The target was a KTSC domain-containing protein from Bacillales, possibly a single domain of it.

Target sequence: MTNHISGGNTVKSNRIKTVQVYKRDKWNMLNVEINGKTLILREISEEWGEECHTFLSRPAMMHWAEERFSPERFKGTEEERRQILENFRNI

Starting minibinder sequence: SEEDEEEMFSGYSKAERKVLIRTYRHVRVVALRFKNGLIDQEQMEDEMDDLGGELNAELGMSLAQLYGMVDPTAFPEVYDFMKDYLELKAQQ

In silico complex, binder last:
């Protein structure tokens, strides 16, 4: 899929902030909820449902993201991969 | 799992199963987006109405019929979500 990655958006409610890292379409997306120091990552896929990860630091989240979106594992374009990782860095 | 999805619709033809599995998976995503607060109730209802329309157009089936096929042991969250949605629609 070479569709444009729409990411980096933030939804705020009280003190909890949700950042959309990517949304390929309404069936396939990844969001990170920021609650103080806690980062809750939820990836939704029509193929396999939901995967949830909790991180207590940004470096821990970045390590996961670099593995999940490594060139070896990521099946999209290099432009998409770079944008996704940049969106993670800007959380 | 894919195996559980195939078993759930095993009484249907290959072409019918493709549509049923796709529709089920899309319902699951609507349920997840709603549970996670990414869409509100009006948006959820609109998306479910669209999925019901597509299912009806392709197979002549309703979301109520799809709900009757969902294995509540294998897929309890989707089962409960569809039950709540259908109860909501019955009140309207």
């Amino acid at each position: 899929m070479t569709n444009h990655i729409s990411g980096g958006n933030t939804v705020k409610s009280n003190r909890i902030k949700t950042v959309q890292v990517y949304k390929r379409d309404k069936w396939n997306m990844l969001n990170v909820e920021i609650n103080g120091k806690t980062l809750i990552l939820r990836e939704i896929s029509e193929e396999w449902g939901e995967e949830c990860h909790t991180f207590l630091s940004r470096p821990a989240m970045m390590h996961w993201a670099e593995e999940r979106f490594s060139p070896e594992r990521f099946k999209g374009t290099e432009e998409e991969r770079r944008q996704i990782l940049e969106n993670f860095r800007n959380i | 799992s894919e195996e559980d999805e195939e078993e759930m619709f095993s009484g249907y033809s290959k072409a019918e199963r493709k549509v049923l599995i796709r529709t089920y998976r899309h319902v699951r995503v609507v349920a997840l987006r709603f549970k996670n607060g990414l869409i509100d109730q009006e948006q959820m209802e609109d998306e479910m109405d669209d999925l019901g329309g597509e299912l009806n157009a392709e197979l002549g089936m309703s979301l109520a019929q799809l709900y009757g096929m969902v294995d509540p042991t294998a897929f309890p969250e989707v089962y409960d979500f569809m039950k709540d949605y259908l109860e909501l629609k019955a009140q309207q």

All structures and binding outcomes here were computed predictions, not measurements.

The first variant carried Arg25→Tyr in helix 2 of the binder, where the arginine lay against target Glu46 and formed a salt bridge with target Glu47. After this mutation, the binder showed a predicted loss in affinity relative to the starting design. The tyrosine could not be placed reliably, but removing a positive charge beside two glutamates was a likely cost. The starting sequence remained the working design.

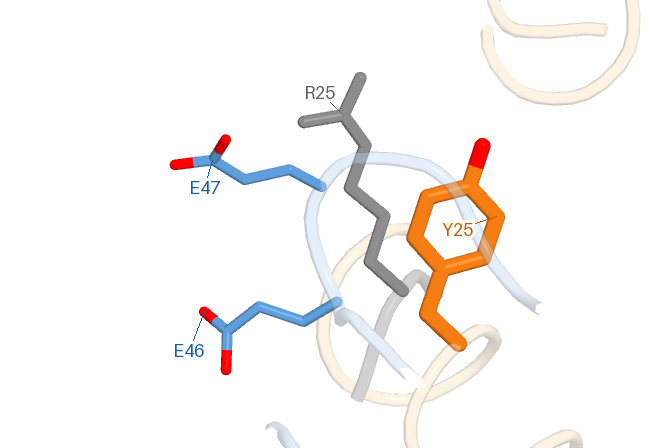
Arg25→Tyr beside target Glu46 and Glu47, with the old side chain in gray, the new one in orange and target residues in blue. The close-ups each come from a single predicted structure, whose polar contacts are dashed; a bond that most other predictions lack is treated as absent in the text.

Val29→Ile enlarged a helix 2 residue nestled among target Trp27, Ile44 and Glu46. When assessed, this binder was predicted to underperform the working design, and valine stayed. No dependable bound structure emerged; the space that valine filled may have been too snug for an extra carbon.

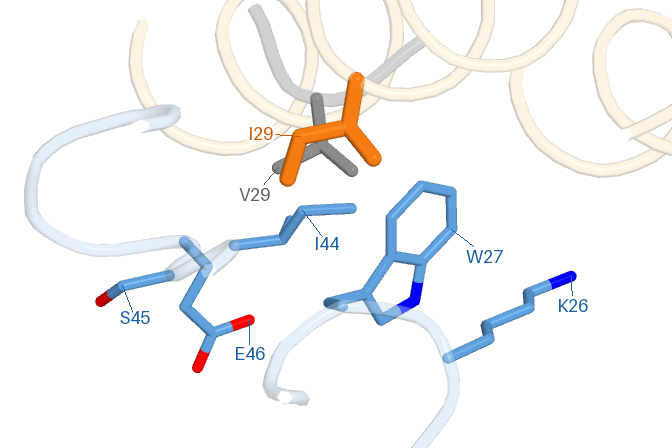
Val29→Ile with target Lys26, Trp27, Ile44, Ser45 and Glu46.

In helix 3, Leu51→Pro replaced a leucine that rested on target Trp27. Against the target, the variant was computed to perform worse than the working design and was set aside. Its placement was uncertain. Proline lacks both leucine's reach and a backbone amide hydrogen, so it probably gave up the tryptophan contact and may also have distorted the helix.

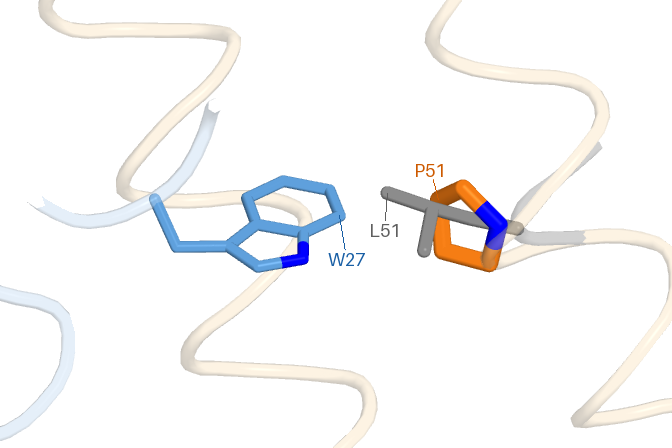
Leu51→Pro near target Trp27, with the variant overlaid on the earlier design's pose.

Asn36→Gln lengthened a helix 2 side chain that hydrogen-bonded to target Glu50. The binder bearing it was predicted to engage the target more tightly than the working design did. Glutamine kept the hydrogen bond and also reached target Arg42 and Ile44, although binder Lys35 lost its salt bridge to target Glu50. The added packing on the target's strand apparently outweighed that loss, and Gln36 entered the working design.

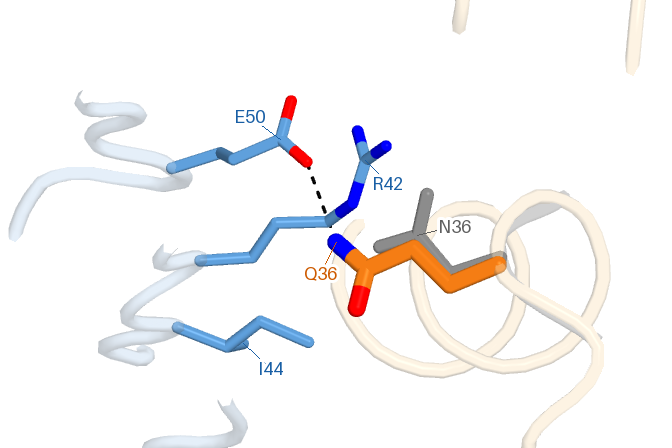
Asn36→Gln with target Arg42, Ile44 and Glu50.

His26→Trp changed a helix 2 histidine that leaned on target Trp27 and hydrogen-bonded to target Glu46. With this mutation, the modelled complex seemed far more loosely bound than that of the working design, so histidine was retained. The new contacts could not be established, but the larger ring system may have been unable to fit beside Trp27 while aiming a hydrogen bond at Glu46.

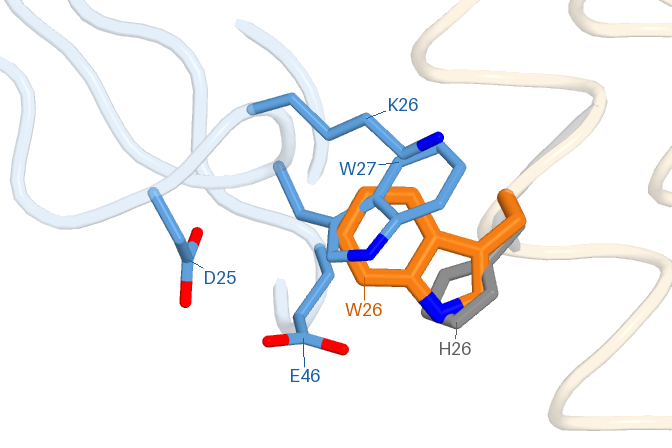
His26→Trp overlaid on the earlier design's pose, with target Asp25, Lys26, Trp27 and Glu46.

Glu45→Met altered a position in the binder's helix 3 that had no consistent contact with the target. For this variant, binding was expected to increase relative to the working design, and Met45 was carried forward. Methionine made no lasting contact either, so the interface did not explain the gain. An indirect effect on helix stability or on the binder's net negative charge was possible.

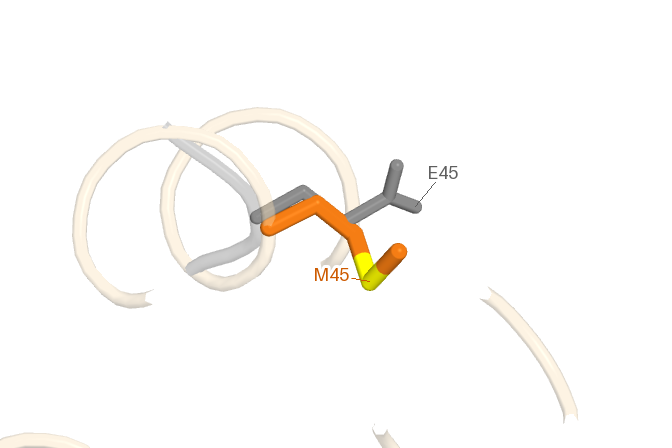
Glu45→Met, with the old binder overlaid on the new pose and no target residue near enough to draw.

His26→Met put a flexible thioether side chain in place of the binder ring that touched target Trp27 and bonded to target Glu46. After the mutation, the binder showed a large predicted loss in affinity relative to the working design, which was kept. Modelling gave no trustworthy arrangement of the complex. Methionine can pack against tryptophan, but it presumably could not replace the hydrogen bond to the glutamate.

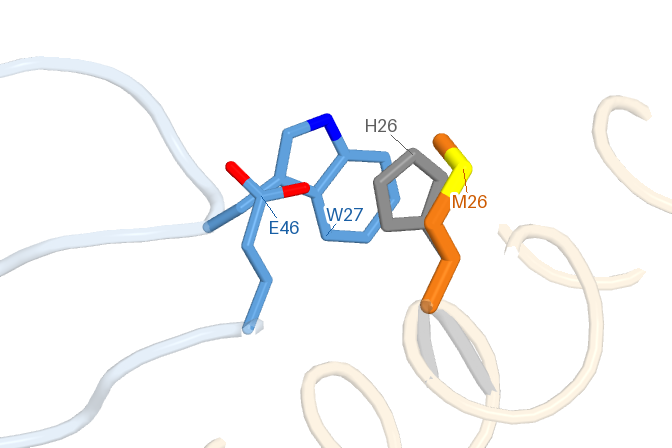
His26→Met with target Trp27 and Glu46, superimposed on the earlier design's pose.

Leu38→Phe lay in the binder loop after helix 2, where leucine only grazed target Met29, Asn31 and Ile44. On assessment, the binder was predicted to underperform the working design by a wide margin, and the mutation was dropped. Where the phenylalanine sat remained unclear. The leucine's light contacts did not account for so large an effect, though a rigid ring might have crowded the target or reshaped the loop.

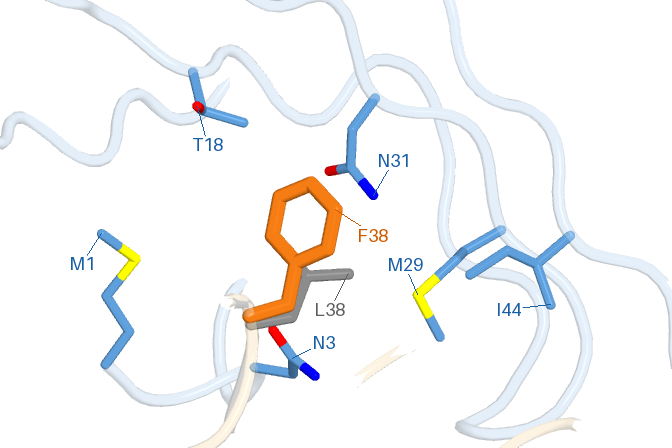
Leu38→Phe overlaid on the earlier design's pose, with target Met1, Asn3, Thr18, Met29, Asn31 and Ile44.

His26→Tyr offered a different polar aromatic ring where the binder's histidine met target Trp27 and Glu46. Against the target, this variant performed far worse than the working design in the predictions and was not adopted. It yielded no reliable contacts. Tyrosine can donate a hydrogen bond, but its hydroxyl lies much farther from the backbone than histidine's nitrogens and may have overshot Glu46.

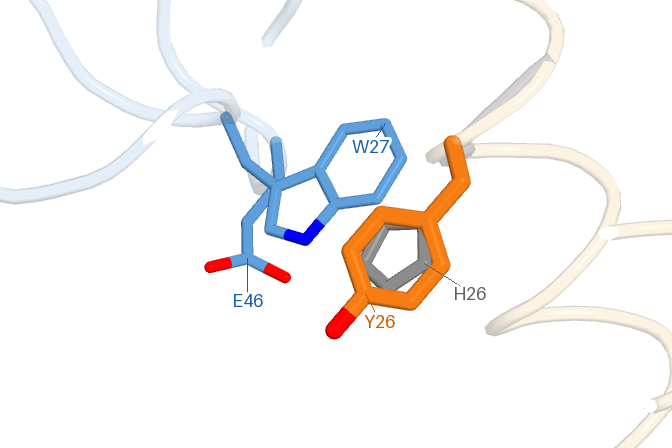
His26→Tyr beside target Trp27 and Glu46, laid over the earlier design's pose.

Asp40→Leu made a binder loop position hydrophobic; the aspartate had no persistent partner on the target. The binder bearing this mutation was predicted to engage the target much less tightly than the working design did, so Asp40 stayed. The bound geometry was uncertain, and contacts offered no explanation. Aspartate often stabilizes turns and helix starts, so it may have been supporting the binder's own fold ahead of helix 3.

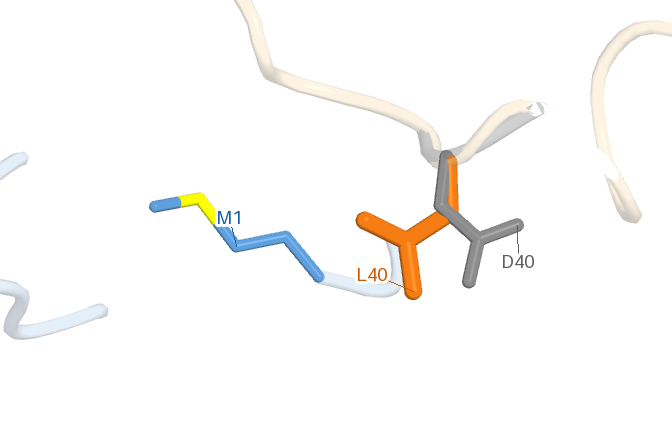
Asp40→Leu and target Met1, with the variant placed on the earlier design's pose.

Leu51→Phe set an aromatic ring at the helix 3 position that packed against target Trp27. With phenylalanine there, the computed complex seemed far more loosely bound, and the working design was left unchanged. The ring's position could not be trusted. Although aromatic rings can stack, the gap beside Trp27 probably suited the shape of leucine better than that of a broad, flat side chain.

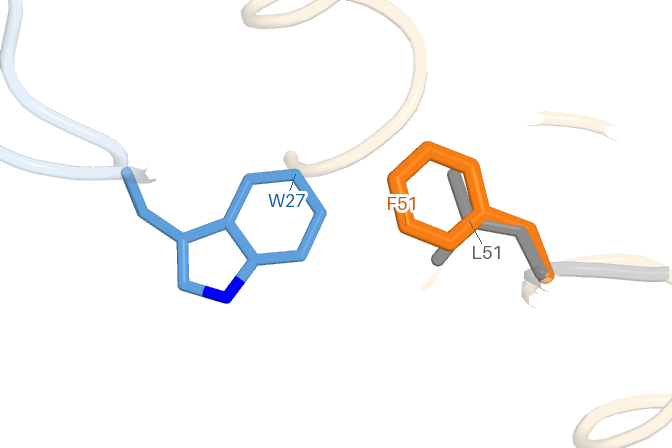
Leu51→Phe next to target Trp27, superimposed on the earlier design's pose.

Leu32→Ile moved the branch point of a helix 2 side chain that covered target Ile44, Gly49 and Glu50. With this variant, binding was expected to rise relative to the working design, and Ile32 was kept. Isoleucine touched the same residues, while binder Lys35 regained its salt bridge with target Glu50. Binder Arg33 lost its packing on target Met29 but was also no longer near the like charge of target Lys23. A subtle reseating of the helix may thus have improved the charge pairing.

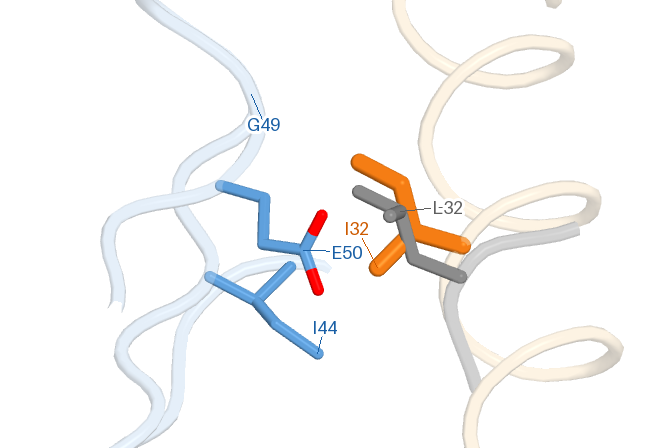
Leu32→Ile with target Ile44, Gly49 and Glu50.

Arg33→Tyr replaced the neighbouring helix 2 arginine, which by then rested against target Lys26. After this mutation, predicted affinity fell far below that of the working design, and arginine was retained. Tyrosine hydrogen-bonded to the backbone of target Lys26 and packed against target Met29 and Ile44. Binder His26 also gained packing on target Glu46, and binder Glu47 formed a salt bridge with target Lys26, but the bridge from binder Lys35 to target Glu50 disappeared. These changes, mostly gains, did not explain the result. Removing a positive charge from an acidic binder facing several glutamates may have contributed.

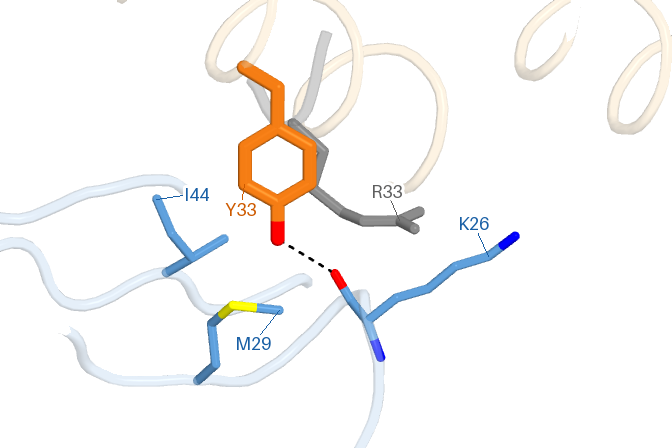
Arg33→Tyr with target Lys26, Met29 and Ile44.

Arg28→Tyr changed a helix 2 residue that hydrogen-bonded to the backbone of target Glu46 and Glu47 and lay along target Trp48 and Gly49. Once assessed, the binder was predicted to fall well short of the working design and was discarded. No convincing docked structure was obtained. Arginine's guanidinium group can donate to several backbone carbonyls at once, a grip on this target loop that a lone hydroxyl was unlikely to reproduce.

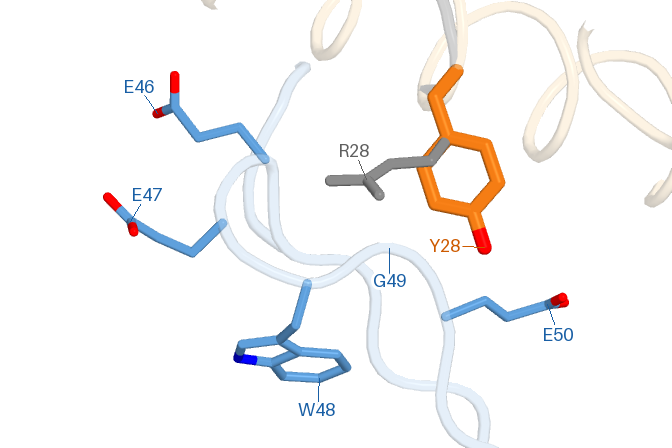
Arg28→Tyr overlaid on the earlier design's pose, with target Glu46, Glu47, Trp48, Gly49 and Glu50.

His26→Glu introduced a carboxylate where the binder's histidine spanned target Trp27 and Glu46. Against the target, the variant was predicted to perform far worse than the working design, which kept its histidine. Its contacts were unresolved, though repulsion from Glu46 was plausible. Since tryptophan, methionine and tyrosine had also fared poorly, the site seemed to need histidine's combination of a compact ring and a well-placed hydrogen bond donor.

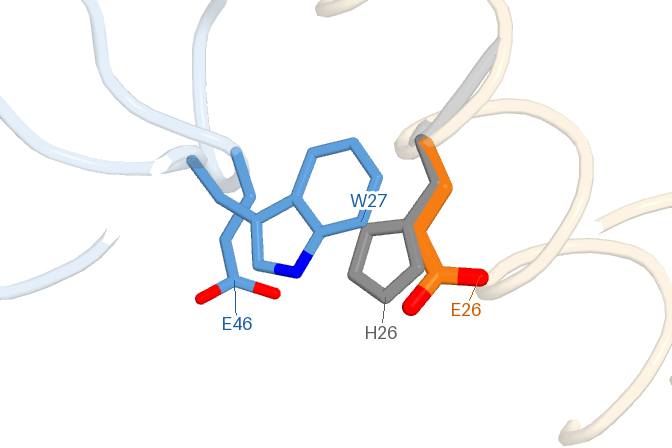
His26→Glu with target Trp27 and Glu46, laid over the earlier design's pose.

Leu51→Ser put a small polar residue in place of the helix 3 leucine that met target Trp27. The binder bearing serine was computed to engage the target far less tightly than the working design did, and leucine stayed. No clear binding mode emerged, but serine was probably too short and polar to cover the tryptophan. Together with proline and phenylalanine, it suggested that both hydrophobicity and shape mattered here.

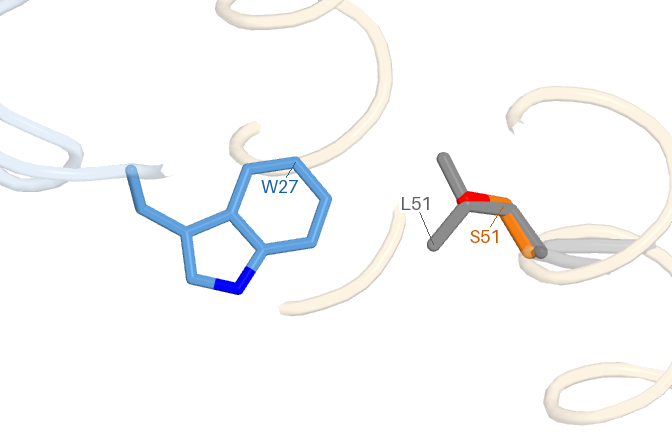
Leu51→Ser near target Trp27, overlaid on the earlier design's pose.

Leu38→Ile exchanged the binder loop leucine, which brushed target Met29, Asn31 and Ile44, for its isomer. With this mutation, the modelled complex seemed much more loosely bound, so the working design stood. The new contacts were too uncertain to explain why. Size alone could not account for both isoleucine and phenylalanine, so leucine's particular shape may have helped to hold the loop in place.

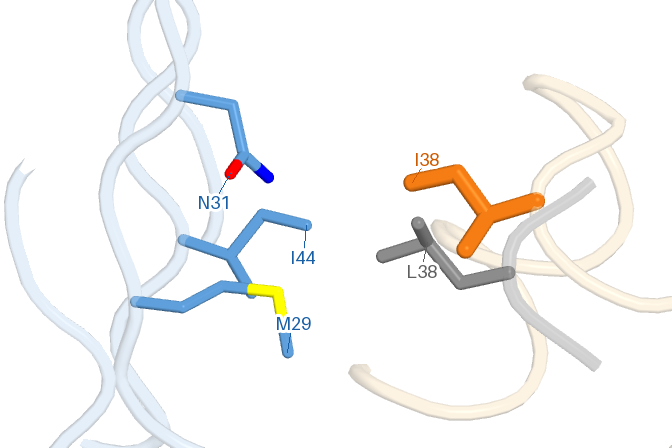
Leu38→Ile with target Met29, Asn31 and Ile44.

The best design overall combined Asn36→Gln, Glu45→Met and Leu32→Ile. It was predicted to bind far better than the starting design, and its interface was modelled with confidence.

Final sequence: SEEDEEEMFSGYSKAERKVLIRTYRHVRVVAIRFKQGLIDQEQMMDEMDDLGGELNAELGMSLAQLYGMVDPTAFPEVYDFMKDYLELKAQQ

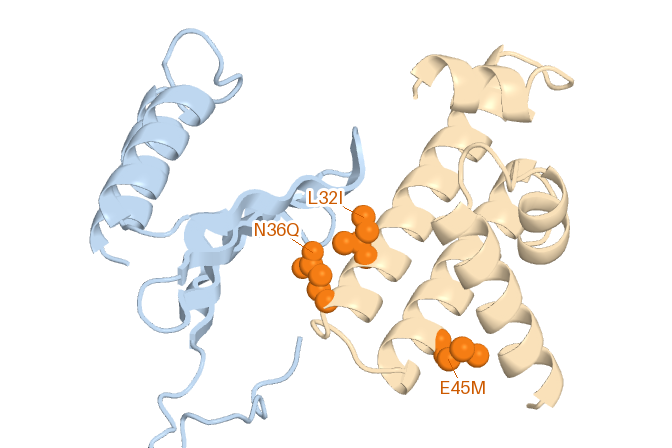
The whole final complex, with the target in pale blue, the binder in pale orange and the side chains changed by Leu32→Ile, Asn36→Gln and Glu45→Met as orange spheres.

Against this target, the predictions favored an interface carried by binder helix 2, with closely fitted aliphatic side chains at its center. Binder Val29 and Val30, joined by Leu51 from helix 3, gathered around target Trp27. Val29 and Ile32 covered target Ile44, with isoleucine preferred to leucine at position 32.

Around that center, the predictions favored hydrogen bond donors and positive charges, mostly facing the target's acidic stretch from Glu46 to Glu50. On the binder, this meant histidine at 26 to link target Trp27 and Glu46, arginine at 25 beside Glu46, and arginine at 28 to hold the target's loop backbone. Binder Lys35 and Gln36 paired with target Glu50, the longer amide also reaching target Arg42, while binder Arg33 lay against target Lys26. Away from the main contacts, the preferred binder residues were Leu38 and Asp40 in the loop and Met45 in helix 3.

The predictions argued against trading the binder's arginines at 25, 28 or 33 for tyrosine, enlarging Val29 to isoleucine, or making any of the tested replacements at His26, Leu38, Asp40 or Leu51. Every aromatic substitution tried lowered predicted binding, even one that added contacts, and having little contact with the target did not make a position safe to change.